# Changes to a minibinder against a DinB-like domain-containing protein

The target is a DinB-like domain-containing protein from Bacteroidota.

Target sequence: MPEIIQQLDHLLERGTELIKNSSENELKFKPLPDKWSKKEILGHLIDSGIHNLQRFTEIQFETKPYKIRKYNQNELVNVNHYNEASSEEILSFWLAINERIKKVIELQDEQTLAYQIEIGKAEKSDFKFLIEDYVHHMEHHLHQIAKSHN

Starting binder sequence: SLKKIAKKVFDQVEPGSDMNFFIVRLAYKRVKEAGGTKEEFKKEAKKIVKDFPESMEELLEYLDDVDN

A model of the two together, with the target as the first chain:
């Protein structure tokens, strides 16, 4: 897992630069009423972190295969009002969640990474894939934040 | 070609569609590890989507049209 932890560190640094180097108007800009602003995308990454921290810890002691539940992404962004939140607040929280996630990932070994997960009715994968998906999902959304609207 | 079609599908995934992102990544990994084609990737992604309790019709429609 050192490679994935190194990638996560890089993404956290990049996300910090992207947010700190953007104007408030750019961060709050919604391309369409039903599309997320950059600030709301960061808020979604907070929600992703909360739910995945729960998954990464619960799989240690819950029944395997561990069932992956969807979370209501649009509803969570809406009720949290991320576009009206302080950029400093949401950036700080995102970083704090990911410091804990990084610690949890560091503690895994070959046996725990092989823990089975289930998605949908029958599709199986493992804990290693779930961790990798979390990091790649973050990379995907940071690329969206990096895109210019001008 | 497999990498290019996967990227087109990933770019289509909207911010509120994390499960679709997960499905596409799973299909890509399985097909890439088997040395498969873009057609096999589309088939695998469709198979996984259909295994869900709820329909993901928007993703299924995109998978039918991508690269056409």

All structures and effects on binding here are computed rather than measured, and reflect how a structure prediction model judges the interface.

## V49I and E58L

Benchmarked against the starting design, the V49I/E58L mutant ranks far higher for predicted binding. In the binder's helix 4, E58 has no stable partner on the target, whereas L58 lies against target H140. Position 49, in helix 3, stays off the interface.

The binder also shifts. Its Q12 and G16 gain hydrogen bonds to the backbones of target K121 and Q73, respectively, and its E14 pairs with target K70, while its D18 gives up hydrogen bonds to target H44, Y71 and Q73. Leucine against a histidine ring is plausibly useful, but neither change is tested alone. Both go into the template, the best design so far, on which each new mutant is built.

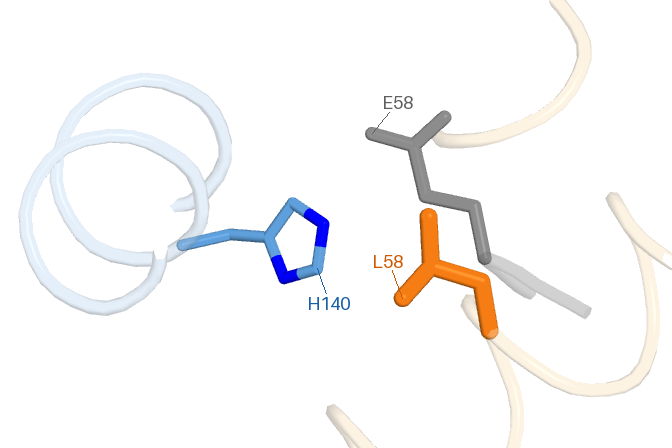
E58L beside target H140, with the old binder laid onto the new pose, the old side chain gray, the new one orange and the target blue. Only one of the repeated predictions is pictured each time, with dashes for its possible hydrogen bonds; the text goes by what most predictions agree on, which may be fewer bonds.

## G16Y

As for G16Y, the binder ends up binding far worse in the prediction. The template's loop glycine makes a backbone hydrogen bond with target Q73, which the tyrosine only grazes. Binder Q12 and L58 also lose their holds on target K121 and H140. The loop probably needs glycine's small size or conformational freedom to bring the backbones together, and G16 stays.

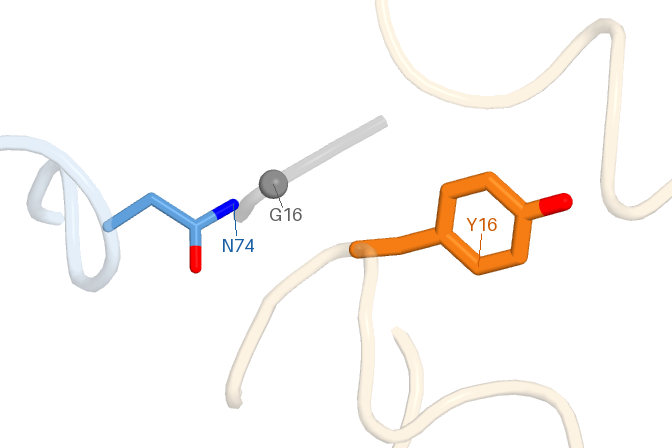
G16Y with target N74.

## L26E

Modelling L26E suggests poorer binding to the target. L26, in the binder's helix 2, rests against target F129. Glutamate keeps that contact and adds a hydrogen bond to target S125, but binder F22 loses target I117, and the Q12 bond to target K121 and the L58 contact with target H140 go too. The new bond may not repay the cost of putting a charge beside an aromatic patch. The template keeps leucine.

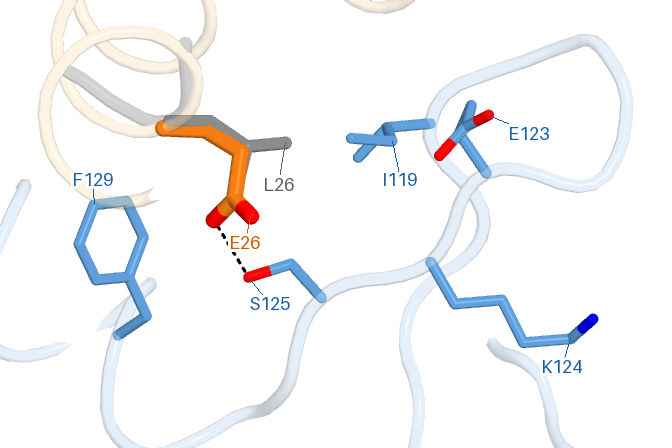
L26E among target I119, E123, K124, S125 and F129.

## K3E and S55T

Carrying K3E and S55T, the binder is greatly improved in predicted binding relative to the template. Neither position 3, in helix 1, nor position 55, in a loop, touches the target consistently before or after, so the contacts do not explain the gain. An effect on the binder's fold or overall charge is possible. Both changes are carried forward.

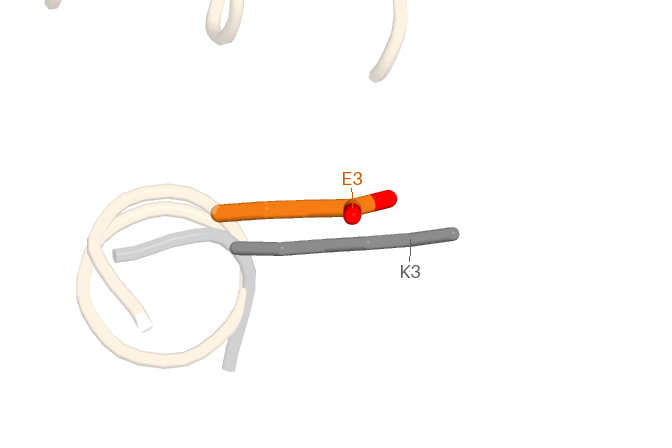
K3E, with no target residue near enough to draw.

## K7Q

In the presence of K7Q, computed binding appears sharply diminished. K7, in the binder's helix 1, has no lasting target contact, yet with neutral glutamine there the binder cannot be placed reliably. No particular contact accounts for this, and the change is dropped.

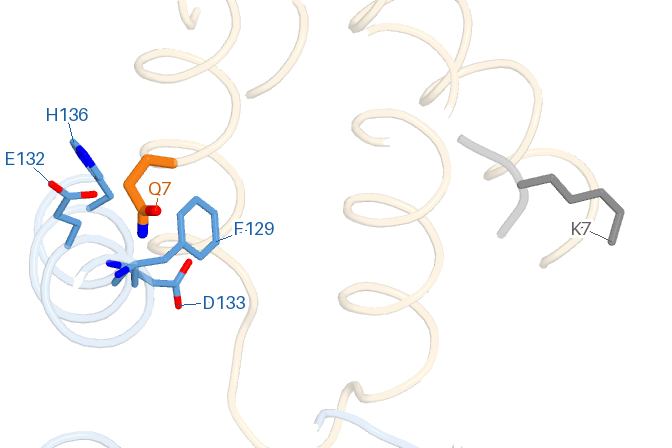
K7Q laid onto the earlier design's pose, with target F129, E132, D133 and H136.

## M56Q

Set against the template, the M56Q mutant ranks higher for predicted binding. Neither side chain at this helix 4 position engages the target, so the effect is presumably indirect. Binder F21 now meets target D133, binder I23 reaches target I119, and binder E61 hydrogen-bonds to target H140, which L58 no longer touches. M56Q joins the template.

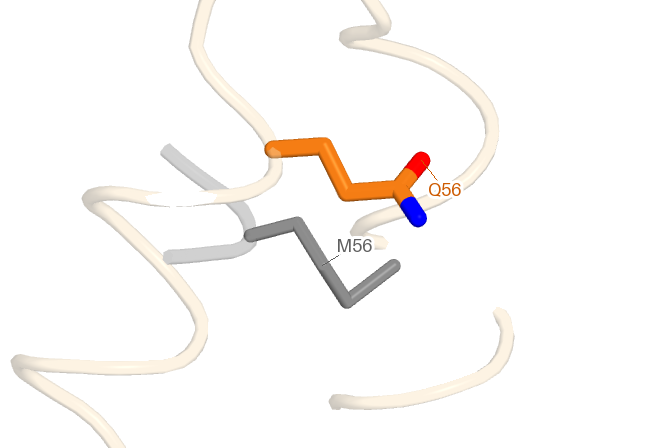
M56Q, with the old binder laid onto the new pose and no target residue close enough to show.

## F22R and R25L

With F22R and R25L, the binder is predicted to end up binding far worse. In the template's helix 2, F22 nestles among target I117, I119, S125, F129, L130 and D133, while R25 forms a salt bridge with target D133 and a hydrogen bond to H136. The mutant has no trustworthy pose. Putting a charge into a largely hydrophobic site and removing a charge pair could each be costly, and neither change is kept.

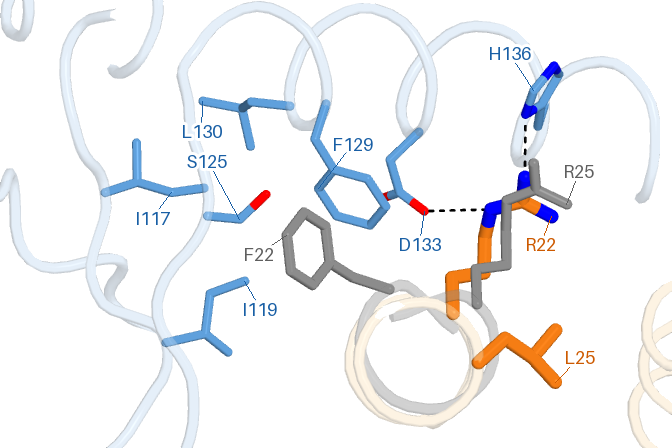
F22R and R25L with target I117, I119, F129, L130, D133 and H136.

## F21L

The calculation for F21L points to poorer binding. The binder's F21 ring, in helix 2, spans target D133, H136, H137 and H140, while leucine reaches only H137. Hydrogen bonds from binder R25 to target H136 and from binder E61 to target H140 also disappear, along with the I23 contact on target I119. A broad, flat ring seems to suit these histidines better than a smaller aliphatic group, and F21 remains.

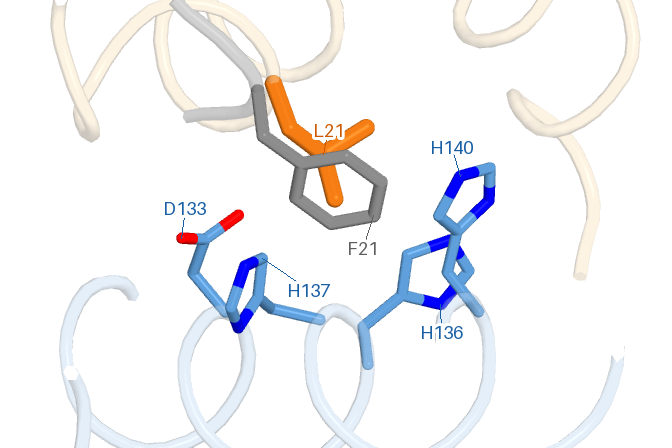
F21L with target D133, H136, H137 and H140.

## K8R and E57D

Carrying K8R and E57D, the binder is about level with the template in predicted binding. In helix 1, arginine turns the lysine's simple contact with target E123 into a salt bridge. In helix 4, the shorter aspartate loses the glutamate's salt bridge with target K35. The effects may cancel, or both may be minor. Neither change is adopted.

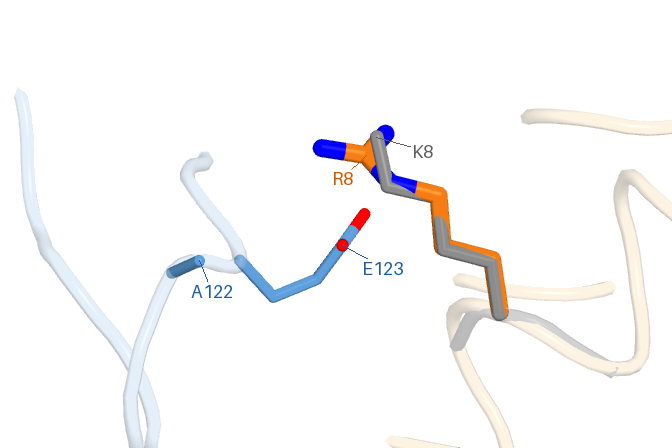
K8R beside target A122 and E123.

## F22Y and L26N

With F22Y and L26N present, modelled binding appears diminished. The binder's Y22 keeps most of the phenylalanine's contacts and hydrogen-bonds to target S125, but loses target I117. Its N26 still touches target F129 and bonds to E123, while its I23 leaves target I119. As with L26E, added hydrogen bonds seem a poor trade for hydrophobic character, though the two changes cannot be separated. The template stands.

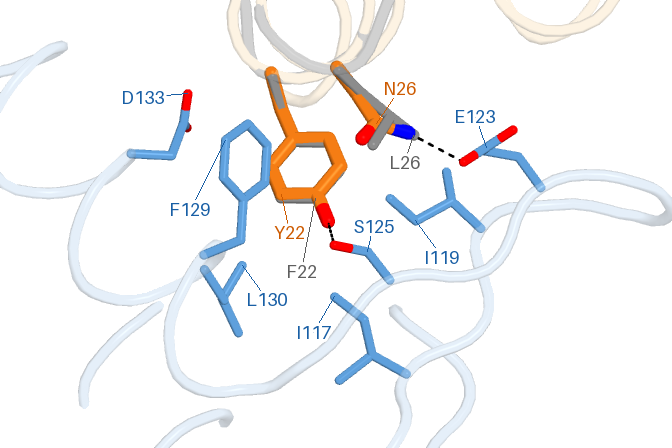
F22Y and L26N with target I117, I119, E123, S125 and F129.

## V9Y

Compared with the template, the V9Y mutant ranks far lower for predicted binding. V9, in the binder's helix 1, only brushes target E123, whereas tyrosine lies against target A122 and E123 and hydrogen-bonds to the latter. Binder Q12 moves its packing from target E123 to K121 and A122, and binder E14 and F21 lose packing against target K70 and D133, respectively. The bulky ring may disturb the surrounding fit, and valine is retained.

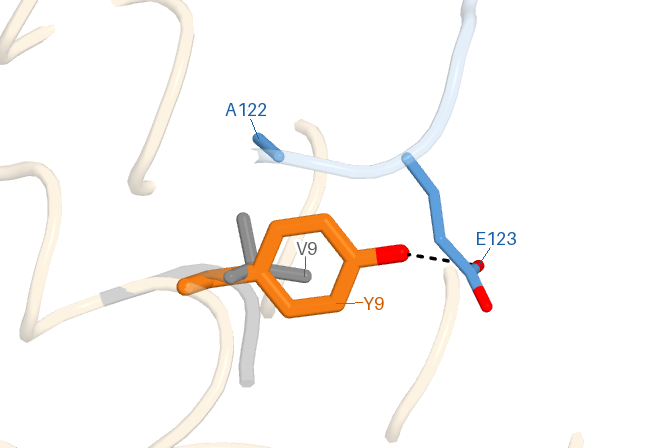
V9Y beside target A122 and E123.

## L26I

As for L26I, the binder is expected to bind far worse. Isoleucine keeps target F129 and also reaches target I119 and E123, but binder K8 and Q12 come away from E123, and binder F22 from target S125. Branching close to the backbone may crowd the neighbours or suit helix 2 less well. Hydrophobicity alone appears insufficient here, and L26 stays.

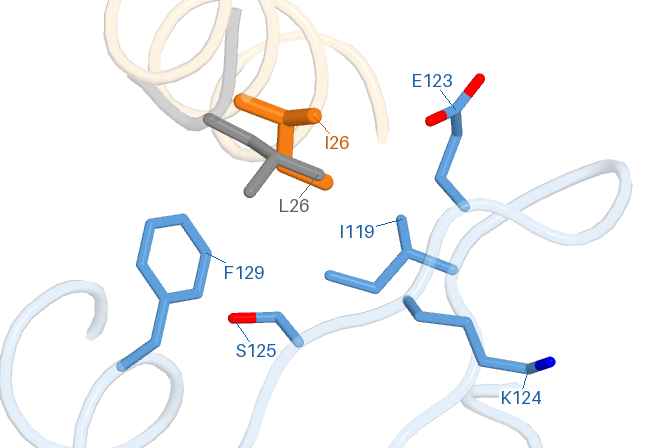
L26I among target I119, E123, K124, S125 and F129.

## D18Y

Modelling D18Y suggests much poorer binding. In the template, D18 of helix 2 forms a salt bridge with target R55 and hydrogen-bonds to the backbone of target Y71. Tyrosine preserves the backbone-to-backbone bond and finds new hydrogen bonds to target S48 and N52, but cannot supply the charge. Binder F22 and I23 also lose target S125 and I119, respectively. A compact acid probably fits best beside target R55, and the change is discarded.

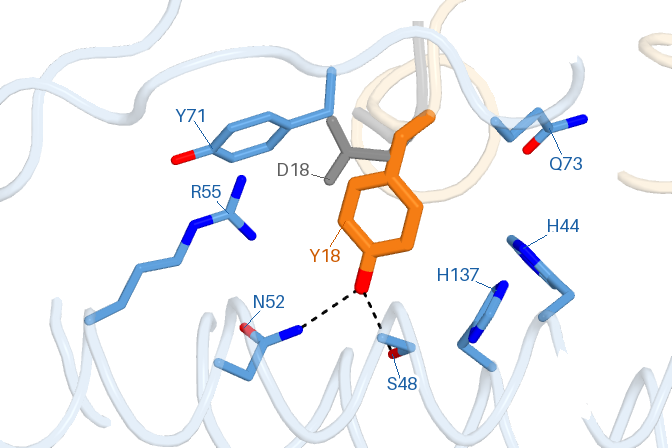
D18Y with target S48, N52, R55, Y71 and H137.

## E61D and Y62E

Carrying E61D and Y62E, the binder is severely impaired in predicted binding relative to the template. Both original helix 4 residues lean on target H140, and E61 hydrogen-bonds to it and to target Q144. D61 keeps only the H140 bond, and E62 has no stable contact. Binder R25 also loses its bond to target H136, and binder I23 its contact with target I119. Shorter reach and the missing ring may both contribute; neither change goes forward.

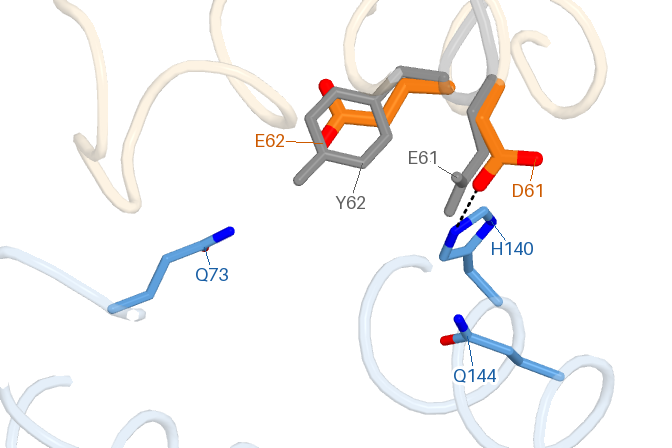
E61D and Y62E with target Q73, H140 and Q144.

## Y62L

In the presence of Y62L, predicted binding appears weakened. Leucine scarcely reaches target H140, where the tyrosine rests, and binder E61 loses its hydrogen bond to that histidine. This single change suggests that the ring matters in itself, perhaps also by supporting its neighbour's bond. The template keeps Y62.

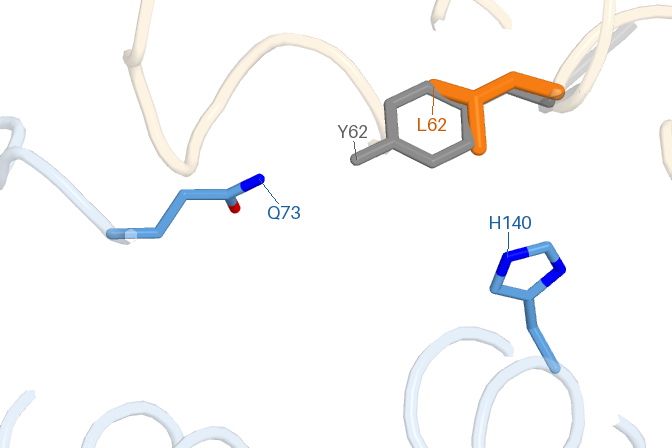
Y62L with target Q73 and H140.

## F21T and F22K

With F21T and F22K, the binder ends up binding far worse in the model. Its T21 merely skims target D133 and H137. Its K22 forms a salt bridge with target D133 and still touches I119 and L130, but loses target I117, S125 and F129 and sits near the like charge of target R55. Binder K8, Q12 and I23 lose packing too. The salt bridge apparently cannot replace the aromatic surface of helix 2, and both changes are dropped.

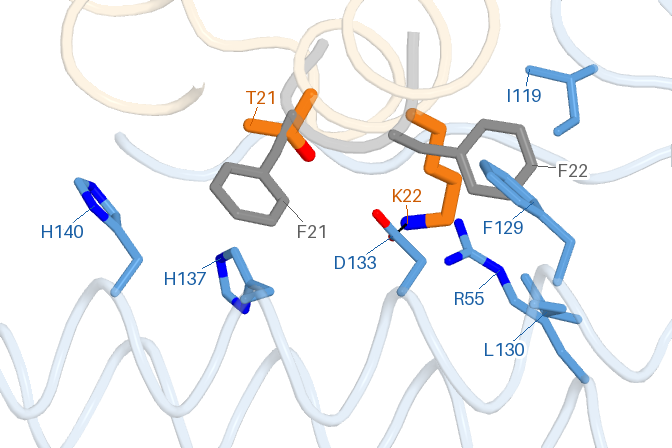
F21T and F22K with target R55, I119, L130, D133, H137 and H140.

## The resulting design

The best design overall carries K3E, V49I, S55T, M56Q and E58L. It ranks far above the start for predicted binding, and its interface is modelled with confidence.

Final binder sequence: SLEKIAKKVFDQVEPGSDMNFFIVRLAYKRVKEAGGTKEEFKKEAKKIIKDFPETQELLLEYLDDVDN

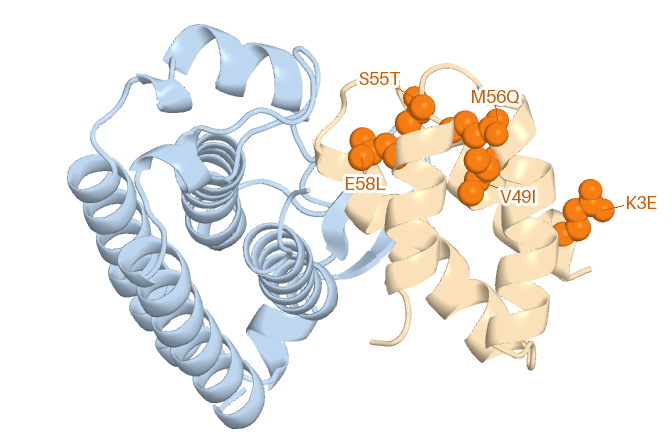
The whole final complex, with the target pale blue, the binder pale orange and side chains that differ from the start as orange spheres.

## What the target wants from a binder

The predictions favor an interface centred on the binder's helix 2. They prefer phenylalanine at 21 against target H136, H137 and H140, phenylalanine at 22 among target I117, I119, F129 and L130, and leucine at 26 against target F129. Charge pairs flank the rings, binder D18 with target R55 and binder R25 with target D133. The binder's loop does better with glycine at 16, and helix 4 with a long acid at 61 and an aromatic ring at 62 facing target H140. The evidence for positions 22, 25 and 61 comes only from paired changes.

The predictions disfavor polar or charged groups in the binder's hydrophobic patch, isoleucine at 26, and tyrosine at 9, 16 or 18, even where new contacts form. None of the retained changes holds a stable target contact in the final model, so positions outside the interface are worth varying, though K7Q shows that they can also be costly. The favored binder keeps its aromatic rings, leucine and matched charges facing the target.